Scientist: The target is an ester cyclase from Deinococcus: MSNKNLAYRFAQSLTERDEPGYASLLHPDYVNHNAFAAPGKDGSVSVFFQGFVPALPDFRVTVEDVYEDGDTLIARFKYSGTFTHPLMGYVPTGQPIEMRSIDIWRVQGGLLAEHWDELNTLEVFVQMGAATLNAPAAPEVQA

The starting antibody Fv, numbered sequentially along each chain, is: VH: EVQLVQSGAEVKKPGSSVKVSCKASGYNFEDSLMHWVRQAPGQGLEWIGYIDPEIDKTKYAQKFQGRVTLTSDKSTSTAYMELSSLRSEDTAVYYCARSELVGLYLDVWGQGTTVTVSS VL: DIQMTQSPSSLSASVGDRVTITCRASEHIGKEVSWYQQKPGKVPKLLIYNANTLAEGVPSRFSGSGSGTDFTLTISSLQPEDVATYYCQHNLYSPLTFGQGTRLEIK

Computed backbone of the complex, before any changes:
């Protein structure tokens, strides 16, 4: 049986707001290399179920691509919702958020055991009203 | 071709149970969810629940919690719905229907099973 | 639980008419709406998912629109074979709920 369904069940459990189902996908010794989540399994659960899920009532996760190579599982996700309740202490904007990720897991015993990801983090903070880009310097006009 | 074929009509007395089967073909049974939906005579559609056959995870509508049990047999690609403590209000056509694991829209439907509950 | 309120409950129209059926969700659900057609004596059939994506084999006269709480199914030019009851359904998270249905007839 392919490990790819772990990626689909990851997305399903988050979209369904199924915290026990989400936790059941993670190895007891889960290691998460994402710096924005608290360490381990509990941190991964908390960032979603105490963060994104309450903040975005229409929160949903779309699976864009899934690949596997041995024990390595790779997925491309899109996280969507409307920012209407506080998230990470920021005041909600009422506007859409679209977070996109490439996630890599090591799978062990049919469970997600170790995790790395890359996200459009800057864009998300701009969407949340948590960051702005500085204006570029005006180009120098030559005579 | 994806097909869902359900067991035949049932006539039941109040207080009894019914078990309806749904045999799937044309796709990998463990890669999708199986939902159950009923329709009382002249009425609309009512969602009962789903099962994830790979991990035996179930979800039920609150109305049916405690009376419905969804199960599956992966070796025969068959899903089952058992509804207990039947009442006349449970008289309906019961459908199985498939969705993907994410995006819970019902893309393939079984032919329906008529369950009649009468004294 | 998310409730889906569908209107009208029935309507009668002539062949060639533009027909519009609406559905309102009790909560914001993004685009997580599907529409089903049930012809008399037949099983339901998926028409539209993700609010506006036609299912395979569905005629192009059918279209869907909306996001958030307000959704619309449109038949651009009603045909005799479109006599059916139409249901919306939210599919964001369980429990899934259907609208009460719209029965469409030809005048």
């Amino acid at each position: 049986m392919s490990n790819k369904n772990l990626a689909y069940r990851f997305a399903q459990s988050l979209t369904e707001r199924d915290e026990p189902g989400y936790a059941s996908l993670l190895h007891p010794d889960y290691v998460n290399h994402n710096a924005f989540a608290a360490p381990g399994k509990d941190g991964s659960v908390s960032v979603f179920f105490q963060g994104f899920v309450p903040a975005l009532p229409d929160f949903r996760v779309t699976v864009e691509d899934v690949y596997e190579d041995g024990d390595t599982l790779i997925a491309r996700f899109k996280y969507s919702g409307t920012f209407t309740h506080p998230l990470m202490g920021y005041v909600p904007t009422g506007q859409p958020i679209e977070m996109r990720s490439i996630d890599i897991w090591r799978v062990q015993g049919g469970l997600l055991a170790e995790h790395w990801d890359e996200l459009n983090t800057l864009e998300v903070f701009v969407q949340m009203g948590a960051a702005t880009l500085n204006a570029p310097a005006a180009p120098e006009v030559q005579a | 071709e994806v097909q869902l074929v359900q067991s035949g009509a049932e006539v039941k007395k109040p207080g009894s149970s019914v078990k309806v089967s749904c045999k799937a073909s044309g796709y990998n049974f463990e890669d999708s969810l199986m939902h159950w939906v009923r329709q009382a005579p002249g009425q609309g559609l009512e969602w009962i629940g789903y099962i994830d056959p790979e991990i035996d995870k179930t979800k039920y509508a609150q109305k049916f919690q405690g009376r419905v049990t969804l199960t599956s047999d992966k070796s025969t690609s068959t899903a089952y719905m058992e509804l207990s403590s039947l009442r006349s209000e449970d008289t309906a056509v019961y459908y199985c229907a498939r969705s993907e694991l994410v995006g819970l829209y019902l893309d393939v439907w079984g032919q329906g099973t008529t369950v009649t509950v009468s004294s | 639980d998310i409730q889906m309120t569908q209107s009208p409950s029935s309507l009668s129209a002539s062949v060639g008419d533009r027909v519009t059926i609406t559905c309102r969700a009790s909560e914001h659900i993004g685009k997580e709406v599907s529409w089903y057609q049930q012809k008399p004596g037949k099983v339901p059939k998926l028409l539209i998912y993700n609010a506006n994506t036609l299912a395979e084999g569905v005629p192009s006269r059918f279209s869907g629109s909306g996001s958030g709480t307000d959704f619309t199914l449109t038949i651009s030019s009603l045909q005799p074979e479109d006599v059916a009851t139409y249901y919306c359904q939210h599919n964001l998270y369980s429990p899934l709920t259907f609208g009460q249905g719209t029965r469409l007839e030809i005048k």

Colleague: All structures and binding effects here are computed, and only experiments could confirm them.

Scientist: What does H:Glu54Lys/H:Val102Pro/L:Tyr93Asp do?

Colleague: It is predicted to weaken binding greatly. In the starting design, our reference, H:Glu54 in CDR-H2 pairs with the target's Arg9, H:Val102 in CDR-H3 rests on Ala11 and Gln12, and L:Tyr93 in CDR-L3 lies against Glu16 and Arg17. The variant has no reliable pose. Lysine could repel Arg9, but the edits can't be judged separately.

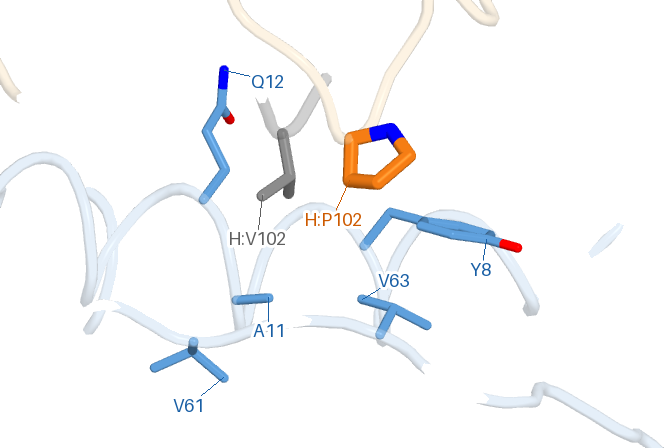
H:Val102Pro is overlaid on the reference pose near target Tyr8, Ala11 and Gln12, with the old side chain gray, the new orange and the target blue. In every panel, a dashed line is a polar contact in that particular model; the text goes by what most predictions agree on, which may be fewer bonds.

Scientist: And H:Leu101Asn/L:His28Lys/L:Leu92Met?

Colleague: Predicted binding is sharply reduced. In the reference, H:Leu101 in CDR-H3 packs against the target's helix at Tyr8 and Arg9, L:His28 in CDR-L1 hydrogen-bonds to Asp58, and L:Leu92 in CDR-L3 touches Asp58 and Arg60. No dependable pose emerges. Polar asparagine may replace leucine poorly, though any of the edits could contribute.

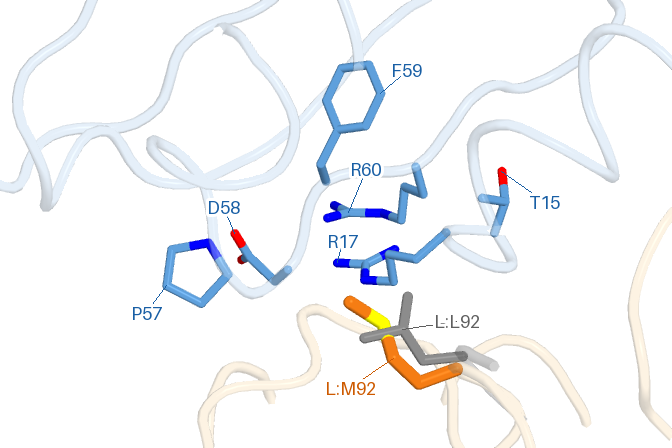
L:Leu92Met is overlaid on the reference pose near target Asp58 and Arg60.

Scientist: What about L:Ser94Tyr alone?

Colleague: That is predicted to be very harmful. This CDR-L3 serine hydrogen-bonds to the target's Glu16 through both backbone and side chain. With tyrosine, the antibody can't be placed confidently. Tyrosine also has a hydroxyl, but its ring probably holds it too far out.

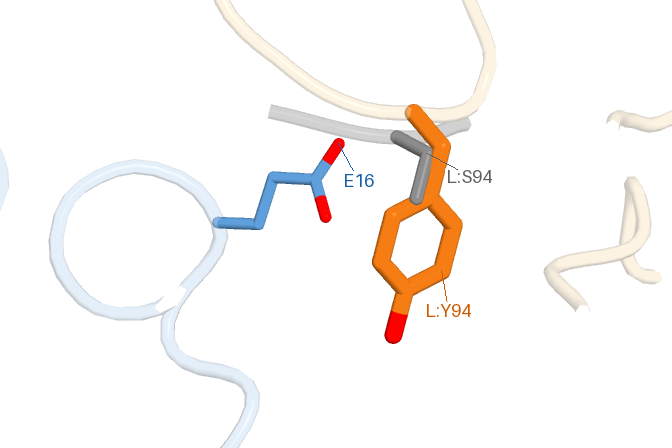
L:Ser94Tyr is shown with target Glu16.

Scientist: How does L:His28Ser fare?

Colleague: It is predicted to strengthen binding and becomes the reference. Like histidine, serine hydrogen-bonds to and packs against Asp58 in a target loop. A hydroxyl is a good partner for a carboxylate, but the matching contacts leave the gain unexplained.

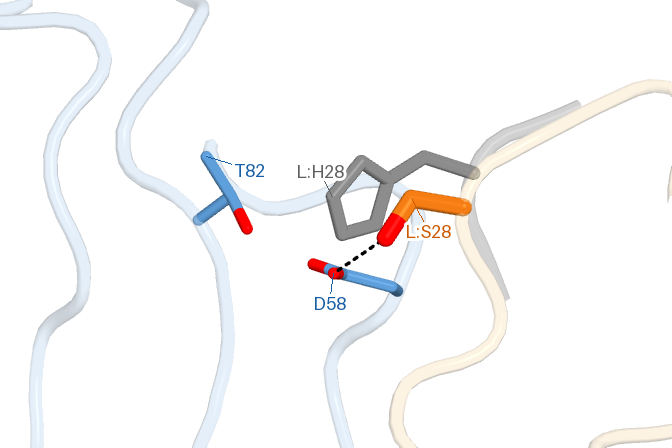
L:His28Ser is shown with target Asp58 and Thr82.

Scientist: What happens with H:Leu104Phe, in CDR-H3?

Colleague: The variant is predicted to bind worse. Leucine touches the target's Glu16, and phenylalanine reaches Gln12 as well. However, L:Ser94 loses its backbone hydrogen bond to Glu16, and L:Leu92 comes off Arg60. In this setting, the ring may gain contact at the light chain's expense.

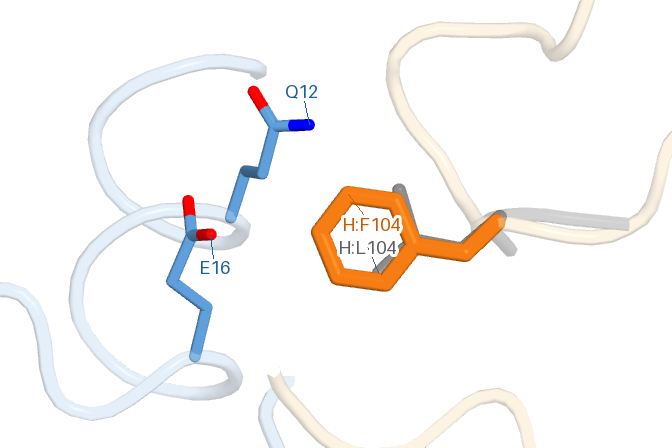
H:Leu104Phe is shown with target Gln12 and Glu16.

Scientist: And H:Leu101Ala?

Colleague: It is predicted to diminish binding drastically. In the reference, leucine spans the target's Asn5, Tyr8 and Arg9, while alanine yields no trustworthy pose. A methyl group presumably covers too little of that helix face.

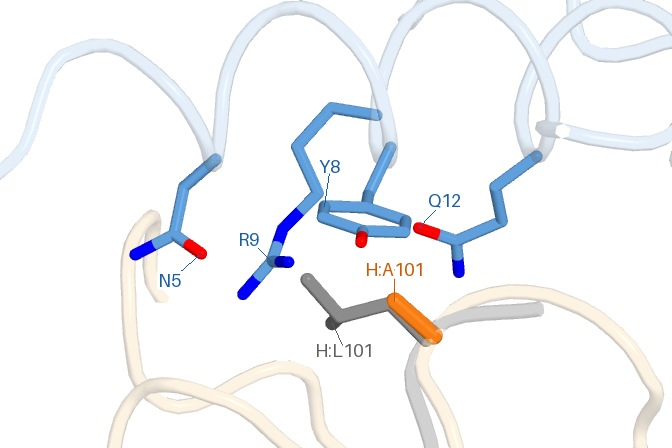
H:Leu101Ala is shown with target Asn5, Tyr8, Arg9 and Gln12.

Scientist: What does H:Leu106Phe change?

Colleague: Predicted binding is essentially unchanged, so the reference stays. Neither side chain at this CDR-H3 position makes lasting contact with the target, which may explain the tolerance. H:Lys59 stops packing against Asp18, at no apparent cost.

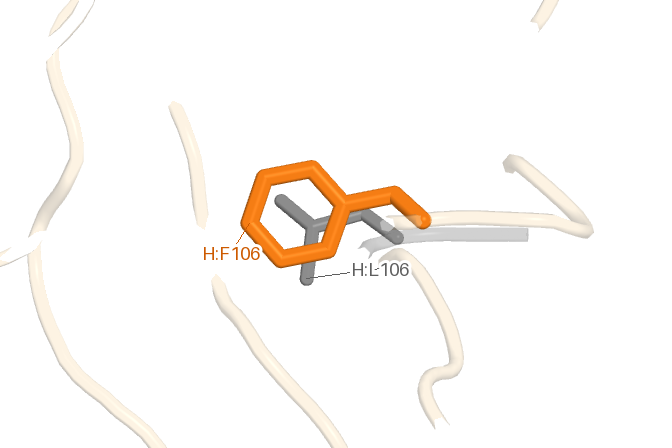
H:Leu106Phe is shown with no target residue close enough to draw.

Scientist: How about L:Ser94Lys?

Colleague: It is predicted to weaken binding severely. Serine's hydrogen bonds to the target's Glu16 give way to an uncertain pose, even though lysine offers the complementary charge. Together with the tyrosine result, this suggests that the position needs a short side chain.

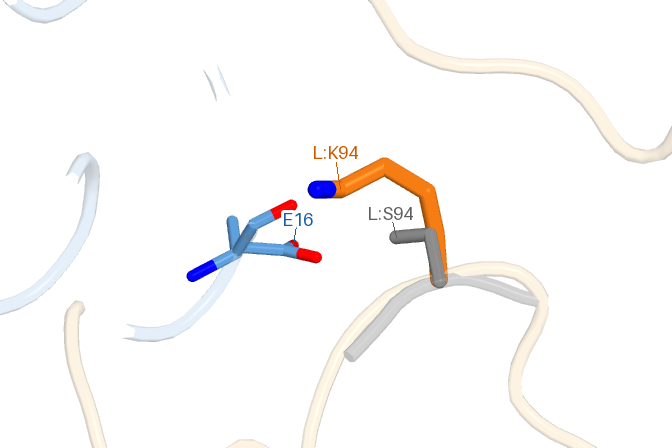
L:Ser94Lys is overlaid on the reference pose beside target Glu16.

Scientist: What comes of H:Glu30Gly/L:Leu92Val/L:Tyr93Asn?

Colleague: This combination is predicted to bind far worse. H:Gly30 in CDR-H1 keeps the backbone hydrogen bond to the target's Arg9. But L:Val92 retains Arg60 without Asp58, and L:Asn93 only grazes Thr15 and Glu16, where tyrosine covered Glu16 and Arg17. The H:Glu54 salt bridge and L:Ser28 hydrogen bond also disappear. Smaller CDR-L3 side chains may loosen the fit, though no edit is isolated.

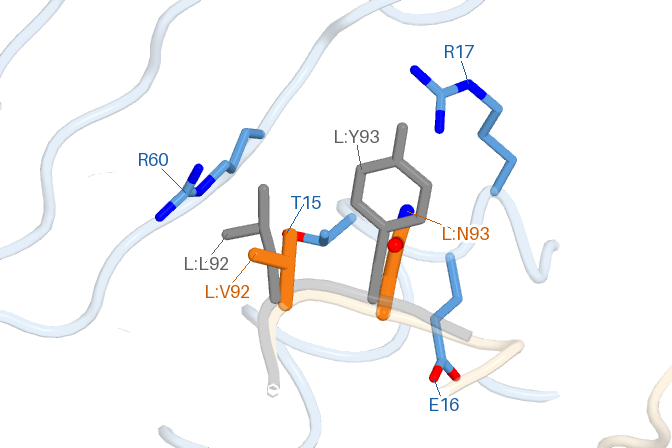
L:Leu92Val/L:Tyr93Asn is shown with the old binder overlaid on the new pose, near target Glu16, Arg17 and Arg60.

Scientist: And H:Glu30Asp/L:Gly30Phe/L:Tyr93Arg?

Colleague: Predicted binding is reduced. H:Asp30 preserves the backbone bond to the target's Arg9, and L:Phe30 in CDR-L1 packs against Arg60, which glycine hardly reached. L:Arg93 keeps tyrosine's partners but brings positive charge close to Arg17. H:Leu101 gains a backbone bond to Gln12, while L:Ser28 loses its bond to Asp58 and L:Ser94 its backbone bond to Glu16. Repulsion is one plausible contributor.

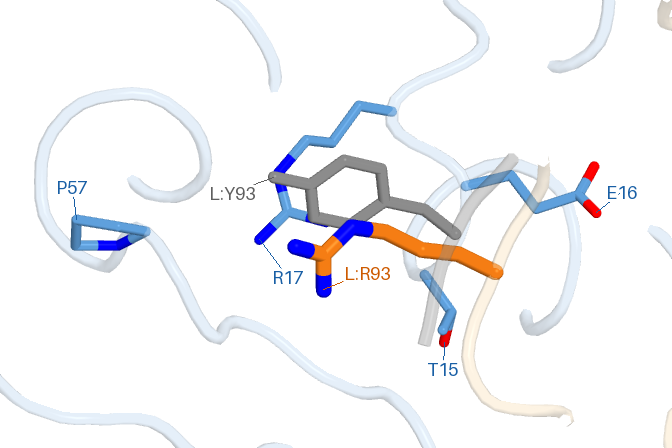
L:Tyr93Arg is shown with target Glu16, Arg17 and Pro57.

Scientist: What about H:Asp31Glu/L:Ser28His/L:Tyr93Arg?

Colleague: It is predicted to be strongly harmful. In CDR-H1, H:Glu31 touches the target's Met1 instead of making aspartate's hydrogen bond to Asn5. L:His28 merely brushes Asp58 and Arg60, losing serine's bond. L:Arg93 bonds to the Pro57 backbone but again sits near Arg17. That recurring like-charge pairing is suspect, although other edits accompany it both times.

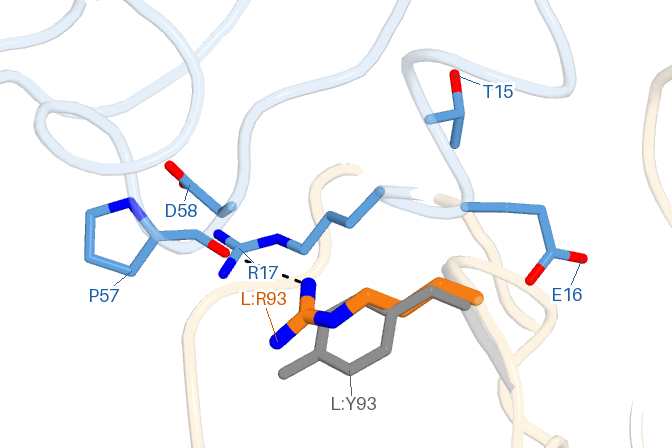
L:Tyr93Arg is shown with target Arg17, Pro57 and Asp58.

Scientist: How does H:Tyr50Phe/H:Asp52Tyr/H:Val102Phe do?

Colleague: It is predicted to diminish binding greatly. In the reference's CDR-H2, H:Tyr50 hydrogen-bonds to the target's Gln12 and Glu16, and H:Asp52 forms a salt bridge with Arg9. H:Val102 sits against Tyr8 and Gln12. The edits remove a hydroxyl and a charge while adding bulk, any of which might explain why no convincing pose remains.

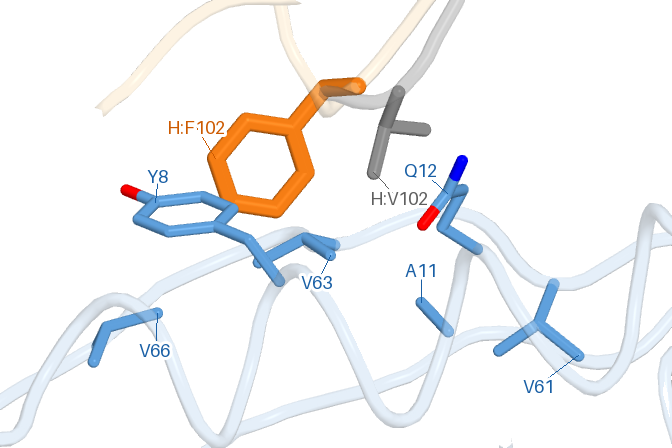
H:Val102Phe is overlaid on the reference pose near target Tyr8, Ala11 and Gln12.

Scientist: And H:Leu104Phe/L:Ser28His/L:Ile29Val?

Colleague: Predicted binding is improved, and all three edits enter the reference. H:Phe104 again adds the target's Gln12 to its Glu16 contact, this time sparing the L:Ser94 and L:Leu92 contacts. H:Leu101 gains a backbone bond to Gln12, while H:Tyr50 loses its bond there. L:His28 packs against Asp58 without serine's hydrogen bond, and L:Val29 in CDR-L1, like isoleucine, scarcely meets it.

Scientist: Didn't earlier rounds prefer H:Leu104 and L:Ser28?

Colleague: They did, so context seems to matter. The smaller valine might let the light chain settle differently, but it is never tested alone.

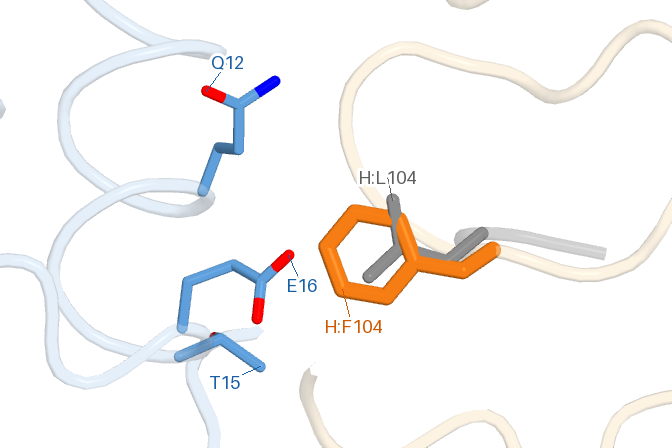
H:Leu104Phe is shown with target Gln12, Thr15 and Glu16.

Scientist: What does H:Lys57Arg do in CDR-H2?

Colleague: It is predicted to weaken binding. Arginine keeps lysine's salt bridge to the target's Asp18 but hydrogen-bonds to Ser13 instead of Gln12. The pose shifts, and H:Glu54 loses its bond to Asn5 and its salt bridge to Arg9. The broader guanidinium group may fit only by disturbing the loop's hold on the helix.

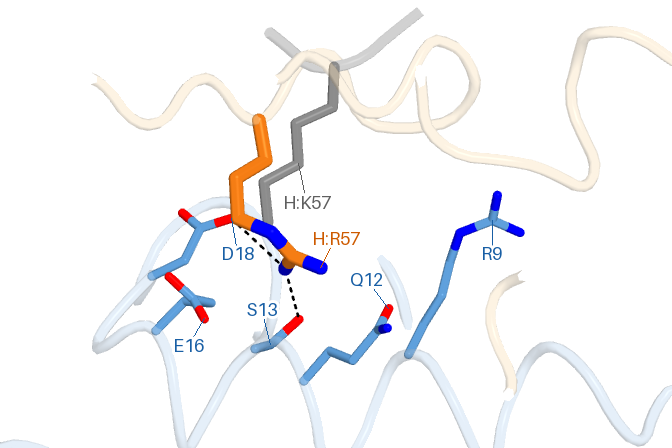
H:Lys57Arg is shown with target Gln12, Ser13 and Asp18.

Scientist: How about H:Leu101Phe?

Colleague: This variant is predicted to bind worse. Phenylalanine keeps leucine's packing against the target's Asn5, Tyr8 and Arg9 and the backbone bond to Gln12, so the contacts don't explain the drop. Given the alanine result, leucine's intermediate size may suit this surface best.

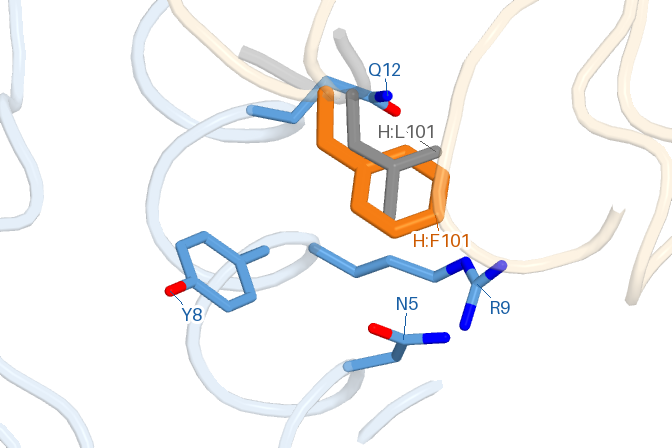
H:Leu101Phe is shown with target Asn5, Tyr8, Arg9 and Gln12.

Scientist: And H:Gly103Pro?

Colleague: It is predicted to boost binding, and it joins the reference. Neither residue touches the target consistently, so contacts offer no explanation. Proline restricts a backbone that glycine leaves flexible, and it may hold the neighbouring CDR-H3 side chains ready for binding.

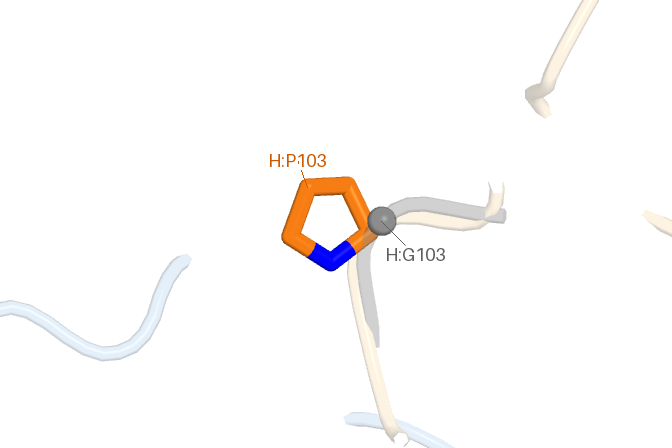
H:Gly103Pro is shown with no target residue close enough to draw.

Scientist: What about H:Lys57Arg/H:Phe104Leu/L:Glu32Asp?

Colleague: Predicted binding is much reduced. H:Arg57 keeps the target's Asp18 and H:Leu104 keeps Glu16, but both lose Gln12. L:Asp32 in CDR-L1 preserves glutamate's salt bridge to Arg60. Despite new contacts elsewhere, including H:Lys59 pairing with Asp18, H:Ile55 leaves Arg9 and H:Leu101 loses Asn5 and its bond to Gln12. A looser hold on the helix is a plausible cause, though the edits can't be separated.

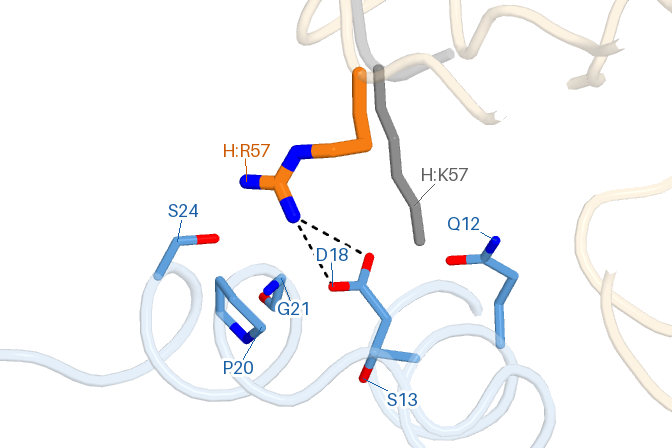
H:Lys57Arg is shown with target Gln12, Ser13 and Asp18.

Scientist: Which design comes out best overall?

Colleague: The one carrying H:Gly103Pro/H:Leu104Phe/L:Ile29Val, with L:His28 restored. It is predicted to bind far better than the starting design, with a confidently modelled interface. Its sequence is: VH: EVQLVQSGAEVKKPGSSVKVSCKASGYNFEDSLMHWVRQAPGQGLEWIGYIDPEIDKTKYAQKFQGRVTLTSDKSTSTAYMELSSLRSEDTAVYYCARSELVPFYLDVWGQGTTVTVSS VL: DIQMTQSPSSLSASVGDRVTITCRASEHVGKEVSWYQQKPGKVPKLLIYNANTLAEGVPSRFSGSGSGTDFTLTISSLQPEDVATYYCQHNLYSPLTFGQGTRLEIK

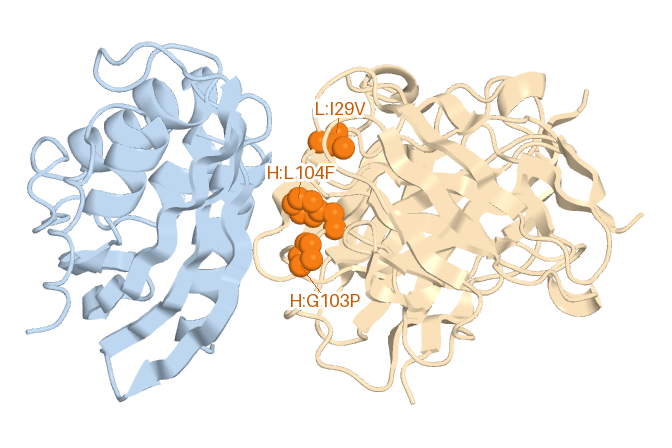
The final complex is shown with the target pale blue, the binder pale orange and side chains that differ from the start as orange spheres.

Scientist: So what does this target want from a binder?

Colleague: The predictions favor close packing along the helix from Asn5 to Glu16, surrounded by matching polar groups. That means a medium-sized hydrophobic residue at H:Leu101, with H:Val102 beside it. H:Pro103 probably steadies the loop, and the H:Phe104 ring covers Gln12 and Glu16, though it is favored only alongside the accompanying CDR-L1 edits.

The preferred design meets the target's Arg9 with acidic H:Asp52 and H:Glu54, Asn5 with H:Asp31, Asp18 with H:Lys57, and Arg60 with L:Glu32. Glu16 takes hydroxyls from H:Tyr50 and the small L:Ser94, while L:Leu92 and L:Tyr93 cover the stretches around Asp58 and Arg17.

The clearest things to avoid are long or bulky replacements for L:Ser94, alanine or phenylalanine for H:Leu101, and arginine for H:Lys57. With less certainty, since the evidence comes from combined edits, the predictions also favor keeping positive charge away from the target's Arg9 and Arg17.